Target, a surface-adhesin protein E-like domain-containing protein from Betaproteobacteria: MTRLLRCLPLVLFCHAASAQWEMLGRNEDLRLFVDRGTVQRDGDVATLWQLVDYTSAQWVGAMTVMSVHQRVEYDCAARRTRTVAGAAYSEQMGRGRQVFTEKVANPEWVAIPAGGTGEALWKIACGAQ
Starting binder, a nanobody: QVQLVESGGGSVQAGGSLRLSCAASGYIDNILFVAWFRQAPGKGDERVAVISTRDGSTNYADSVKGRFTISQDNAKNTVYLQMNSLKPEDTALYYCASPDLSLIMFEYSNWGQGTQVTVSS

This is the structural model for those sequences.
Amino acid sequence: MTRLLRCLPLVLFCHAASAQWEMLGRNEDLRLFVDRGTVQRDGDVATLWQLVDYTSAQWVGAMTVMSVHQRVEYDCAARRTRTVAGAAYSEQMGRGRQVFTEKVANPEWVAIPAGGTGEALWKIACGAQ
Amino acid sequence: QVQLVESGGGSVQAGGSLRLSCAASGYIDNILFVAWFRQAPGKGDERVAVISTRDGSTNYADSVKGRFTISQDNAKNTVYLQMNSLKPEDTALYYCASPDLSLIMFEYSNWGQGTQVTVSS
């Protein structure tokens, strides 16, 4: 997923071959990151990429996962969210082998509670940046 | 919304067997995997088995390997936990869980109510 681009010596003008992850929150089980540069808006729906980075291996059948990229939609009119796709990786921060990808069938909108990382992501996606 | 309902618990003597069921209903197309957990008295939760609904592959905690088998019947939307060679330390509330793909992948958000397993000496 993320690849190191060779930069010019001692001049760090690295155009992103990799995401610009900003951490929004953490607990004892995971860290949550957003890439603000991935925000796209189409009418009342905004989309962004976020990354979940686990502190311990997550089992998916026989395979283990340490991080997940998620493509997430935000309803800017109704303060709702839904995950529409994701990709899972064997190492933290989207590194290692891509273990699987998934497109969510019939994704459902879920209300966003006030005061948490979901609200912060909604504000980022919907333009209250 | 996915609902999970466990059944099949009960009391058995050590060395016995039980089969637990986890029946899923609702928006089940979004269930990527199902896990069985247990909570013994005075202990925290332990993940004991996982099955992928996509390819049927499995994983087990070391404490149950060789004795427990997780399986699925996709026609009935049900996941089973076959528990053989039961020991008193297997006594616990057993419950199943799955992630909700509409929130954060691999965060368990759909939980059953649990079914009690009691193994006597």

Every structure and every binding effect below is computed, by scoring interfaces that a model generated, and none is measured, so whether any of these designs really binds is unknown.

## Round 1: P99L/M105I

**Problem.** The parent, meaning the best design so far, is the starting nanobody. Two mutations fall in its CDR3. P99 has no steady contact with the target. M105 lies against the target's V68 and G86, and its backbone hydrogen-bonds to Y54. What happens when the first becomes leucine and the second isoleucine?

**Solution.** Predicted affinity is higher, by a plain margin, and P99L/M105I becomes the new parent. L99 only grazes the target's V60, while I105 settles against L30 and L32, giving up the backbone bond to Y54. Elsewhere, the binder's F33 gains contact with G61 and F100. A likely reason is that isoleucine, a nonpolar side chain, now meets nonpolar leucines, though the two mutations are not tested apart.

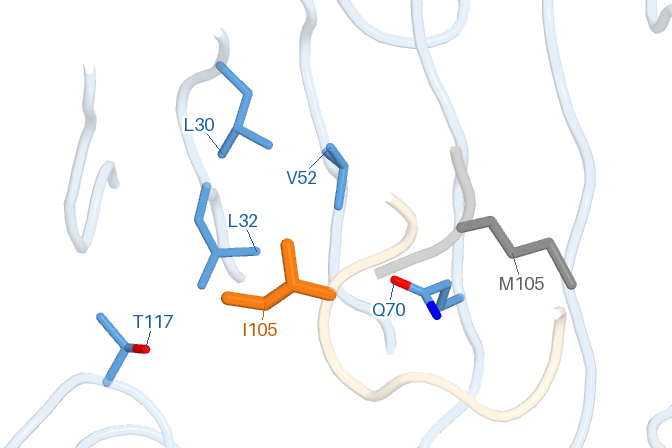
Close-up of M105I with the old binder laid onto the new pose: the old side chain is gray, the new one orange, and the target's L30, L32, V52, Q70 and T117 are blue. Only one of the repeated predictions is pictured each time, with dashes for its possible hydrogen bonds; the text counts only contacts that most of the models share.

## Round 2: N30D/T58I

**Problem.** N30, in CDR1, hydrogen-bonds through its side chain to the backbone of the target's A105. T58, in CDR2, lightly touches G61 and A62. The mutations turn the asparagine into aspartate and the threonine into isoleucine. Does the interface accept a charge at one site and a greasier side chain at the other?

**Solution.** The pair is predicted to be badly damaging, so the parent stays as it was. The model offers no pose reliable enough to show where D30 or I58 would sit. Aspartate carries a negative charge where asparagine is neutral, which may suit the contact at A105 less well, but the blame cannot be divided between the two mutations.

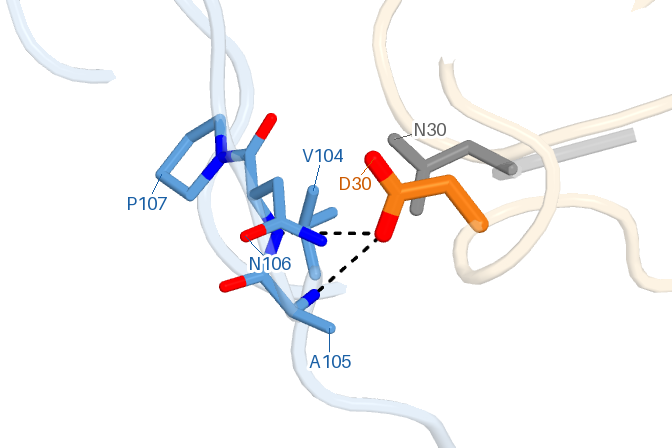
Close-up of N30D, with the target's V104, A105, N106 and P107.

## Round 3: I104L

**Problem.** I104 sits in the middle of CDR3. Its backbone hydrogen-bonds to the target's Q50 and Q70, and its side chain rests on T81 and R82. Leucine has the same number of carbons and is just as nonpolar, but it branches at a different point. Can so small a mutation matter?

**Solution.** It does: the modelled interface improves plainly, and I104L joins the parent. Both backbone bonds remain, while the side chain trades T81 and R82 for V72 and L121. The binder's Y27 also gains a hydrogen bond to N106, and I105 loses its contact with L30. The gain may come from placing a nonpolar side chain beside nonpolar neighbors instead of polar ones.

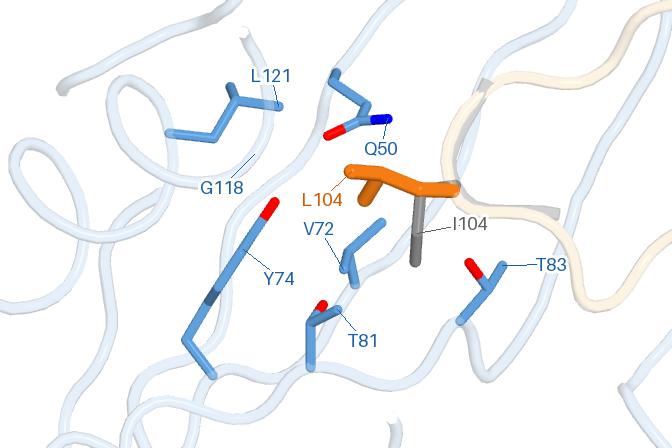
Close-up of I104L, with the target's Q50, V72, Y74, T81, T83, G118 and L121.

## Round 4: L99W/F106W

**Problem.** Two CDR3 residues become tryptophan. L99, which arrived in round 1, makes only slight contact with the target's W59 and V60. F106 lies on V68 and F100, and its backbone hydrogen-bonds to Y54 and Q70. Is there room for two of the largest side chains, and would they be of use?

**Solution.** Predicted binding is much stronger, and both tryptophans are carried forward. W99 now rests on Y54, Q58 and V60. W106 keeps its backbone bonds and spreads over V68, Q70, T83, A85, G86 and F100. There is a cost nearby, since L101 no longer reaches V104 and the backbone of S102 loses its bond to T83. The broad aromatic surfaces probably repay that by covering more of the target, but the pair does not reveal which tryptophan matters more.

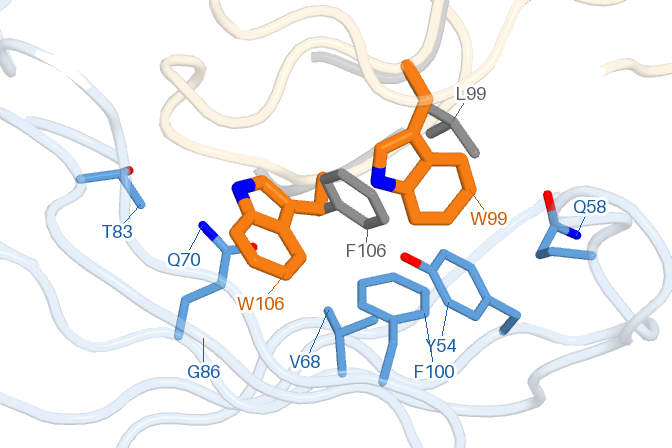
Close-up of L99W and F106W, with the target's Y54, Q58, V68, Q70, T83, G86 and F100.

## Round 5: L103G

**Problem.** L103 is a CDR3 residue whose listed contacts come from its backbone, which hydrogen-bonds to the target's Q70 and T83. The mutation to glycine removes the whole side chain. How much does the interface notice?

**Solution.** Hardly at all: predicted affinity is about level with the parent, which therefore stays in place. G103 keeps both backbone bonds, as might be expected if the leucine side chain adds little here. Two changes appear further off. Y27 loses its bond to N106, and L104 loses its contacts with V72 and L121, yet the prediction does not fall. Those contacts may matter less than they first seem to.

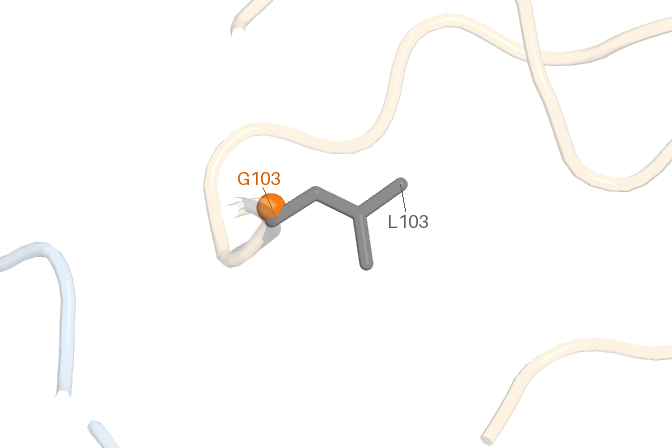
Close-up of L103G, where no target residue is close enough to be drawn.

## Round 6: L32F/V50G

**Problem.** L32, in CDR1, lies against the target's F100 and E102. V50, in CDR2, lies against W59 and G61. One mutation enlarges the first side chain to phenylalanine, and the other strips the second down to glycine. Can a gain in bulk at one site make up for a loss at the other?

**Solution.** Predicted affinity decreases sharply, and the parent is kept. No trustworthy pose comes out for F32 or G50, so the contacts cannot explain the result. Glycine has no side chain to set against W59, which may be part of the trouble, but the larger residue at position 32 could be at fault as well.

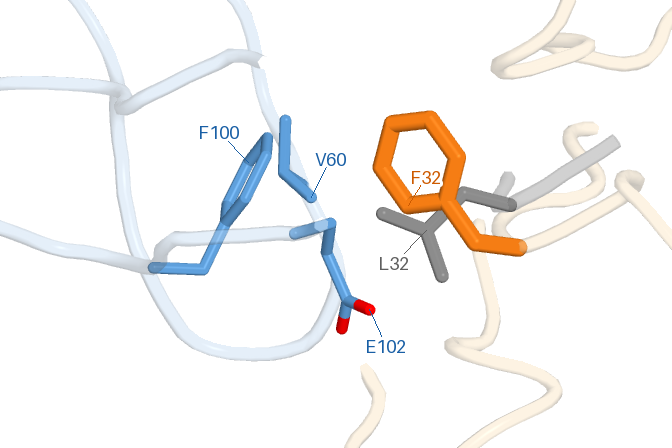
Close-up of L32F, with the target's V60, F100 and E102.

## Round 7: F33M/I105S

**Problem.** F33, in CDR1, touches the target's V60, G61 and F100. I105, in CDR3, touches L32 and V52. Methionine replaces the aromatic ring, and serine replaces the isoleucine. What becomes of these two nonpolar contacts?

**Solution.** The modelled interface deteriorates severely, and neither mutation is kept. M33 moves over to W59, and S105 merely brushes V52 and Q70. Some contacts are gained, including one from S57 to G61, but L104 loses V72 and L121, and the backbone of W106 loses its bond to Q70. Serine is small and polar, so it is probably a poor match for the nonpolar surface that I105 covers. How much F33M contributes is not settled.

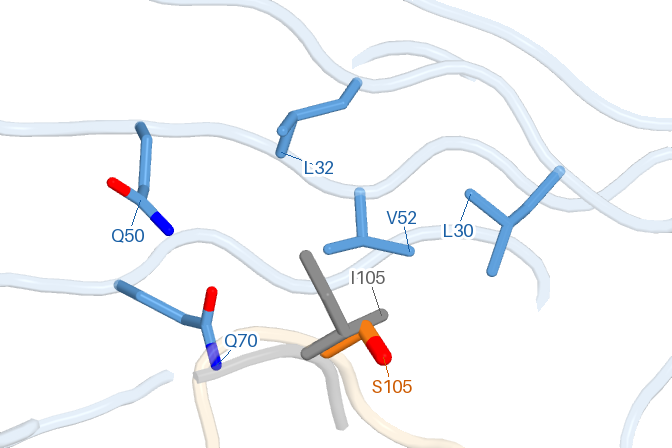
Close-up of I105S, with the target's L30, L32, Q50, V52 and Q70.

## Round 8: W99V/S102G

**Problem.** W99, one of the tryptophans from round 4, rests on the target's Y54, Q58 and V60. S102, also in CDR3, has only light contact with T83 and V104. The mutations put valine at the first position and glycine at the second. Does the loop still hold its place?

**Solution.** This pair is predicted to be highly damaging, and the parent goes on unchanged. Neither V99 nor G102 is placed with any confidence. Valine is far smaller than tryptophan and cannot cover the same surface, which is a plausible cause. Still, S102G came along with it, and its share is unknown.

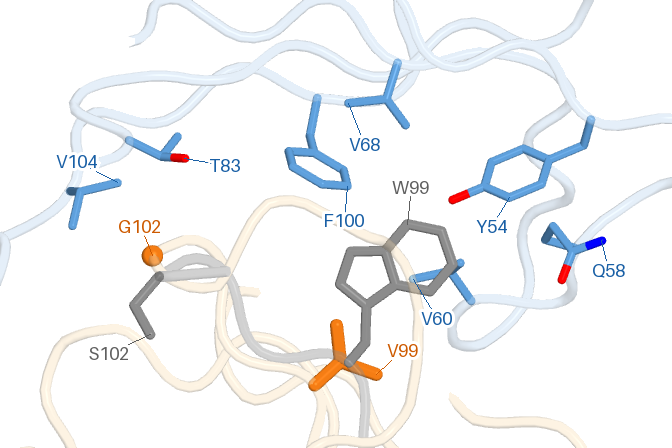
Close-up of W99V and S102G, with the target's Y54, Q58, V60, V68, T83, F100 and V104.

## Round 9: F33N/V50Y

**Problem.** The parent's F33 covers V60, G61 and F100 on the target, and its V50 sits beside W59 and G61. Here the aromatic residue moves, in effect, from one position to the other: F33 becomes asparagine and V50 becomes tyrosine. Is the exchange a fair one?

**Solution.** Not by this prediction, which has binding much weaker, so the parent stands. The model commits to no reliable position for N33 or Y50. Asparagine is polar and would likely sit poorly against V60 and F100, while tyrosine is much bulkier than valine. Either could do the harm, and the round does not separate them.

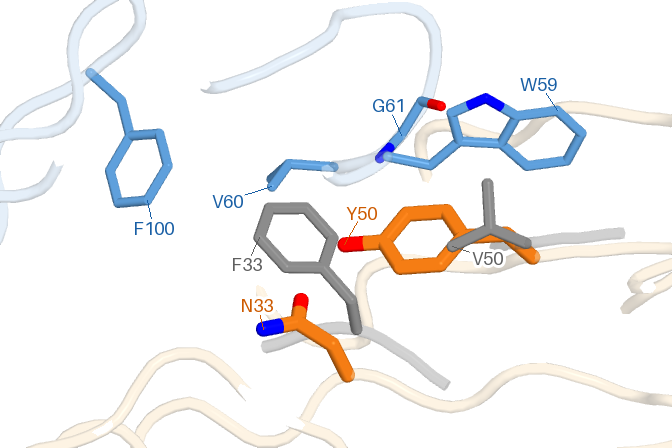
Close-up of F33N and V50Y, with the target's W59, V60, G61 and F100.

## Round 10: Y27N

**Problem.** Y27 lies at the edge of the interface, in CDR1, where it hydrogen-bonds to the target's N106. Asparagine is polar too, but smaller and without the ring. What is that bond worth?

**Solution.** Little, it seems. The mutation is predicted to be tolerated, with affinity close to the parent's, and since it brings no improvement it is not carried forward. N27 loses the bond to N106 and just skims E108. The contact is probably peripheral, which agrees with round 5, where the same bond vanished without a predicted penalty.

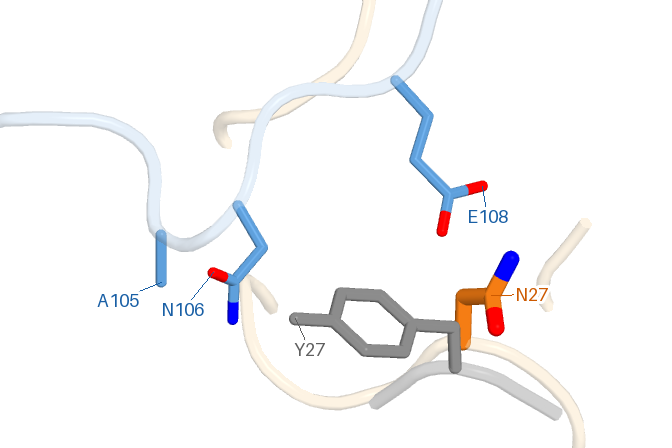
Close-up of Y27N, with the target's A105, N106 and E108.

## Round 11: V50L/S102T

**Problem.** Both mutations are modest. V50, against the target's W59 and G61, becomes leucine, which is one carbon larger. S102, lightly touching T83 and V104, becomes threonine, also one carbon larger. Is there slack in the interface for either?

**Solution.** Predicted affinity is far lower, and the parent remains. As no dependable pose is found for L50 or T102, the contacts leave the result unexplained. One possibility is that the space around V50 is tight, so that even a little extra bulk is unwelcome, but S102T may also be responsible.

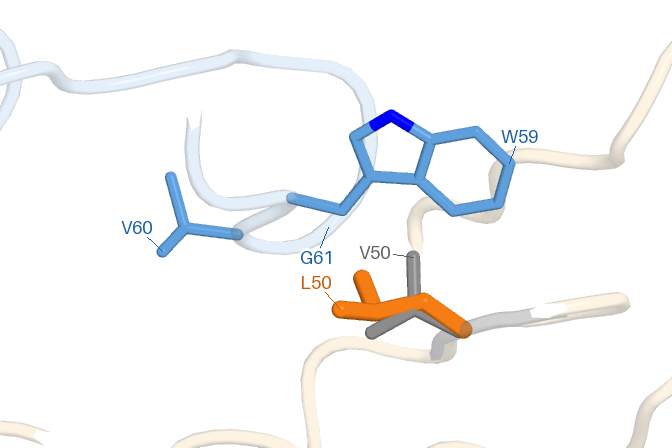
Close-up of V50L, the variant laid onto the earlier design's pose, with the target's W59, V60 and G61.

## Round 12: W99P/W106F

**Problem.** Both tryptophans go at once. W99 rests on the target's Y54, Q58 and V60. W106 covers V68, Q70, T83, A85, G86 and F100, with backbone bonds to Y54 and Q70. The first becomes proline and the second returns to phenylalanine. Can the rest of the binder hold its position?

**Solution.** The predicted loss is large, the binder's pose shifts, and the parent is retained. P99 has no steady contact. F106 now lies against Y54, Q58, V60, V65, V68, A88 and F100, but its backbone bonds are gone. It thus takes over the three residues that W99 used to cover, which suggests that one smaller ring is standing in for two large ones.

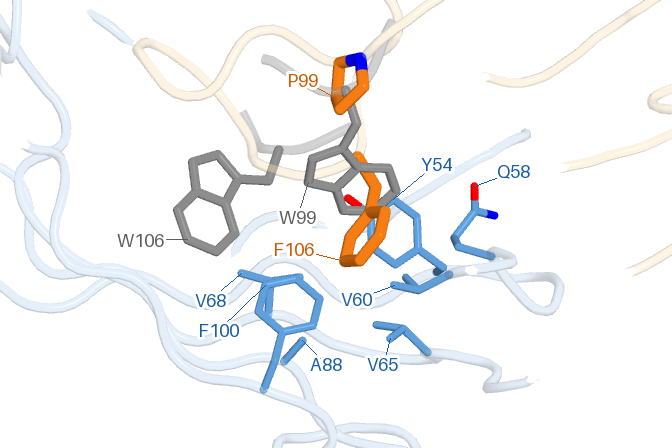
Close-up of W99P and W106F, with the target's Y54, Q58, V60, V65, V68, A88 and F100.

## Round 13: L104P/W106F

**Problem.** This time W99 is left alone. L104 has backbone bonds to the target's Q50 and Q70 and a side chain against V72 and L121. It becomes proline, while W106, with the broad contacts just described, again becomes phenylalanine. Does keeping W99 rescue the design?

**Solution.** No: predicted binding is again much weaker, and the parent does not change. P104 keeps its backbone bonds but loses V72 and L121. F106 also keeps its backbone bonds, along with V68, Q70, T83 and G86, but no longer reaches A85 or F100. Phenylalanine is smaller than tryptophan, so reduced coverage is a reasonable explanation, though proline's part in the loss cannot be ruled out.

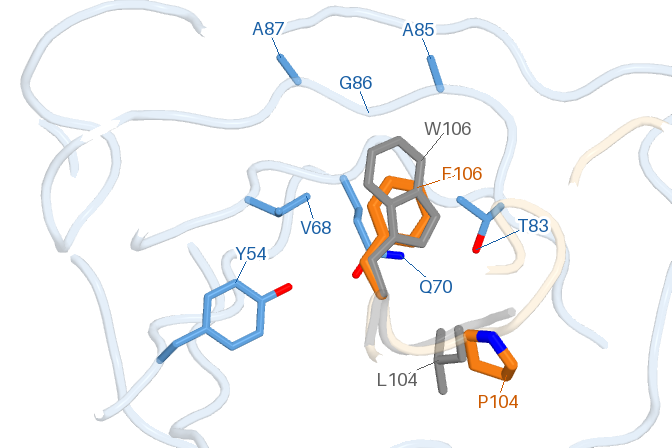
Close-up of L104P and W106F, with the target's Y54, V68, Q70, T83, A85, G86 and A87.

## Round 14: L32P/F33Y

**Problem.** Neighbors in CDR1 change together. L32 sits against the target's F100 and E102, and F33 against V60, G61 and F100. Proline replaces the leucine, and tyrosine, which is phenylalanine with an added hydroxyl, replaces F33. How much change does this corner allow?

**Solution.** This much, apparently: the pair is predicted to be neutral, and the parent keeps its place. Y33 retains all three of F33's contacts, as its similar aromatic ring would suggest. P32 barely meets E102 and loses F100, and the backbone of L103 gives up its bond to Q70, all without a clear predicted cost.

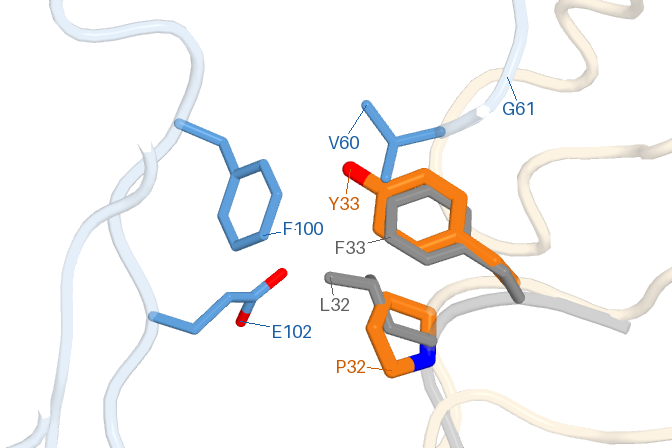
Close-up of L32P and F33Y, with the target's V60, G61, F100 and E102.

## Round 15: L32T/V50I

**Problem.** L32, beside the target's F100 and E102, becomes the more polar threonine. V50, beside W59 and G61, becomes isoleucine, which keeps valine's branched shape and adds one carbon. Is this a gentle pair?

**Solution.** The prediction says otherwise: affinity drops by a large amount, and the parent holds. No believable pose emerges for T32 or I50. Since L32P was tolerated in round 14, some suspicion falls on V50I and its added size. Threonine is not proline, however, so this remains a guess.

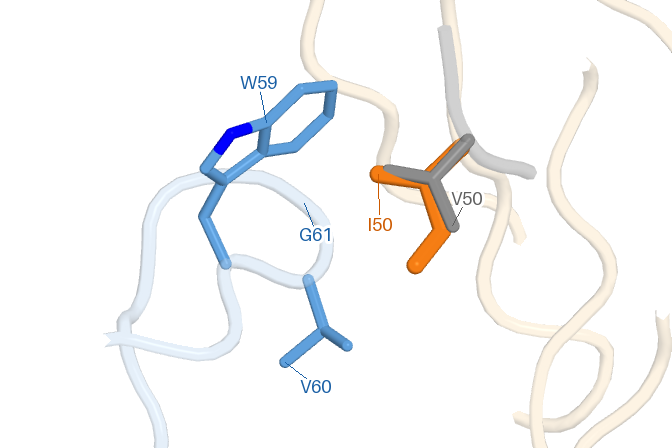
Close-up of V50I, with the target's W59, V60 and G61.

## Round 16: S57H

**Problem.** S57, in CDR2, lies against the target's A62, and its side chain hydrogen-bonds to that residue's backbone. Histidine is also polar, but much larger. Can it take over the job?

**Solution.** It is predicted to be strongly damaging, and because this mutation is alone, the loss belongs to it. The parent is unchanged. The model gives no firm position for H57, so the contacts do not show what fails. Histidine's bulk, in a spot where a small serine sits close to the target, is the likeliest cause.

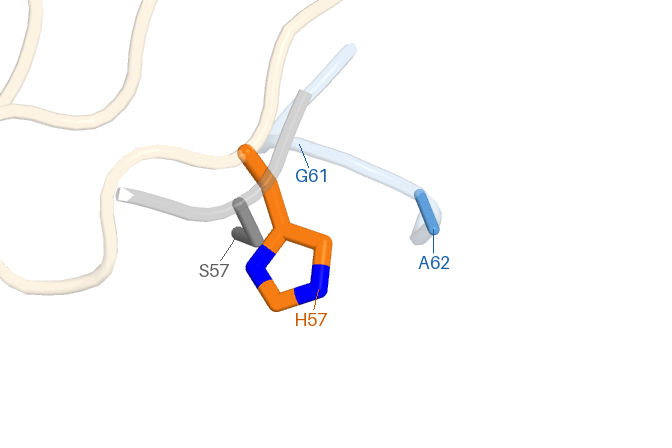
Close-up of S57H, with the target's G61 and A62.

## Round 17: E107I

**Problem.** E107, near the end of CDR3, makes only faint contact with the target's L30 and Y54. Isoleucine would exchange its charge for a nonpolar side chain. Is this an easy place to add contact?

**Solution.** Contact is added, yet predicted affinity falls steeply, and the parent survives. I107 lies on Y54 and Q58, two residues that W99 covers in the parent. W99 loses Y54 and turns toward V65 and V68, while the backbones of L103 and L104 lose their bonds to T83 and Q50. The new side chain probably competes with W99 and disturbs a loop that was already well placed.

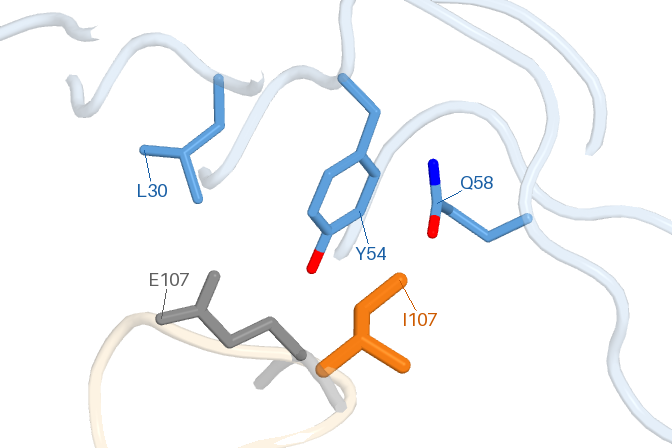
Close-up of E107I, with the target's L30, Y54 and Q58.

## Round 18: W99M/L104Q

**Problem.** W99, on the target's Y54, Q58 and V60, becomes methionine, which is long and flexible but not aromatic. L104, on V72 and L121, becomes the polar glutamine. Can flexibility and a possible new hydrogen bond replace what is removed?

**Solution.** Predicted binding is much weaker, and the parent stays. M99 finds no steady contact. Q104 keeps the backbone bonds to Q50 and Q70 and does gain a hydrogen bond to Y74, but it gives up V72 and L121. One polar bond probably does not repay the nonpolar contact lost at both positions, although their shares cannot be told apart.

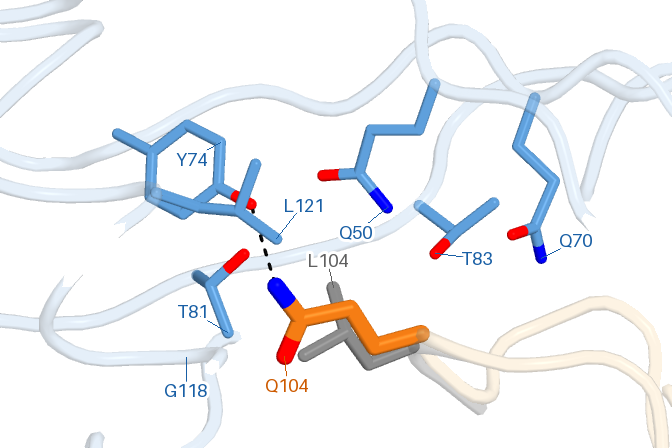
Close-up of L104Q, with the target's Q50, Q70, Y74, T81, T83, G118 and L121.

## The final design

The best design overall is the one from round 4. Compared with the starting nanobody, it carries P99W, I104L, M105I and F106W, and its predicted affinity is far higher.

Final binder: QVQLVESGGGSVQAGGSLRLSCAASGYIDNILFVAWFRQAPGKGDERVAVISTRDGSTNYADSVKGRFTISQDNAKNTVYLQMNSLKPEDTALYYCASWDLSLLIWEYSNWGQGTQVTVSS

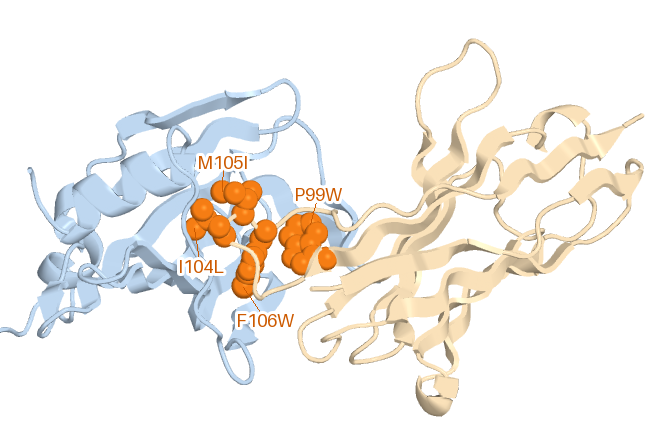
The whole final complex, with the target in pale blue, the binder in pale orange, and the side chains that differ from the start as orange spheres.

## What this target wants from a binder

The predictions favor a CDR3 that lays large, nonpolar side chains across the target's strands. Positions 99 and 106 do best as tryptophan, covering Y54, Q58 and V60 in one case and the surface from V68 to F100 in the other. Every smaller replacement is predicted to be much worse, though always alongside a second mutation. Position 104 favors leucine, the one change there tested alone, and position 105 appears to want a nonpolar residue such as isoleucine.

In CDR2, S57 is best left small, since histidine alone is predicted to be very costly. V50 looks best as valine: glycine, leucine, isoleucine and tyrosine all sit in failing pairs, which is suggestive but not proof. In CDR1, position 33 seems to want an aromatic ring, as tyrosine is tolerated while methionine and asparagine appear only in failing pairs. N30 is also safer kept, with the same caution.

Some positions look free. Y27 and L103 can change with little predicted effect, and L32 accepts proline when F33Y accompanies it. What the predictions advise against is shrinking the tryptophans, putting polar side chains where nonpolar ones meet the strands, and filling apparent gaps beside a settled loop, as E107I does. More contact is not always better contact.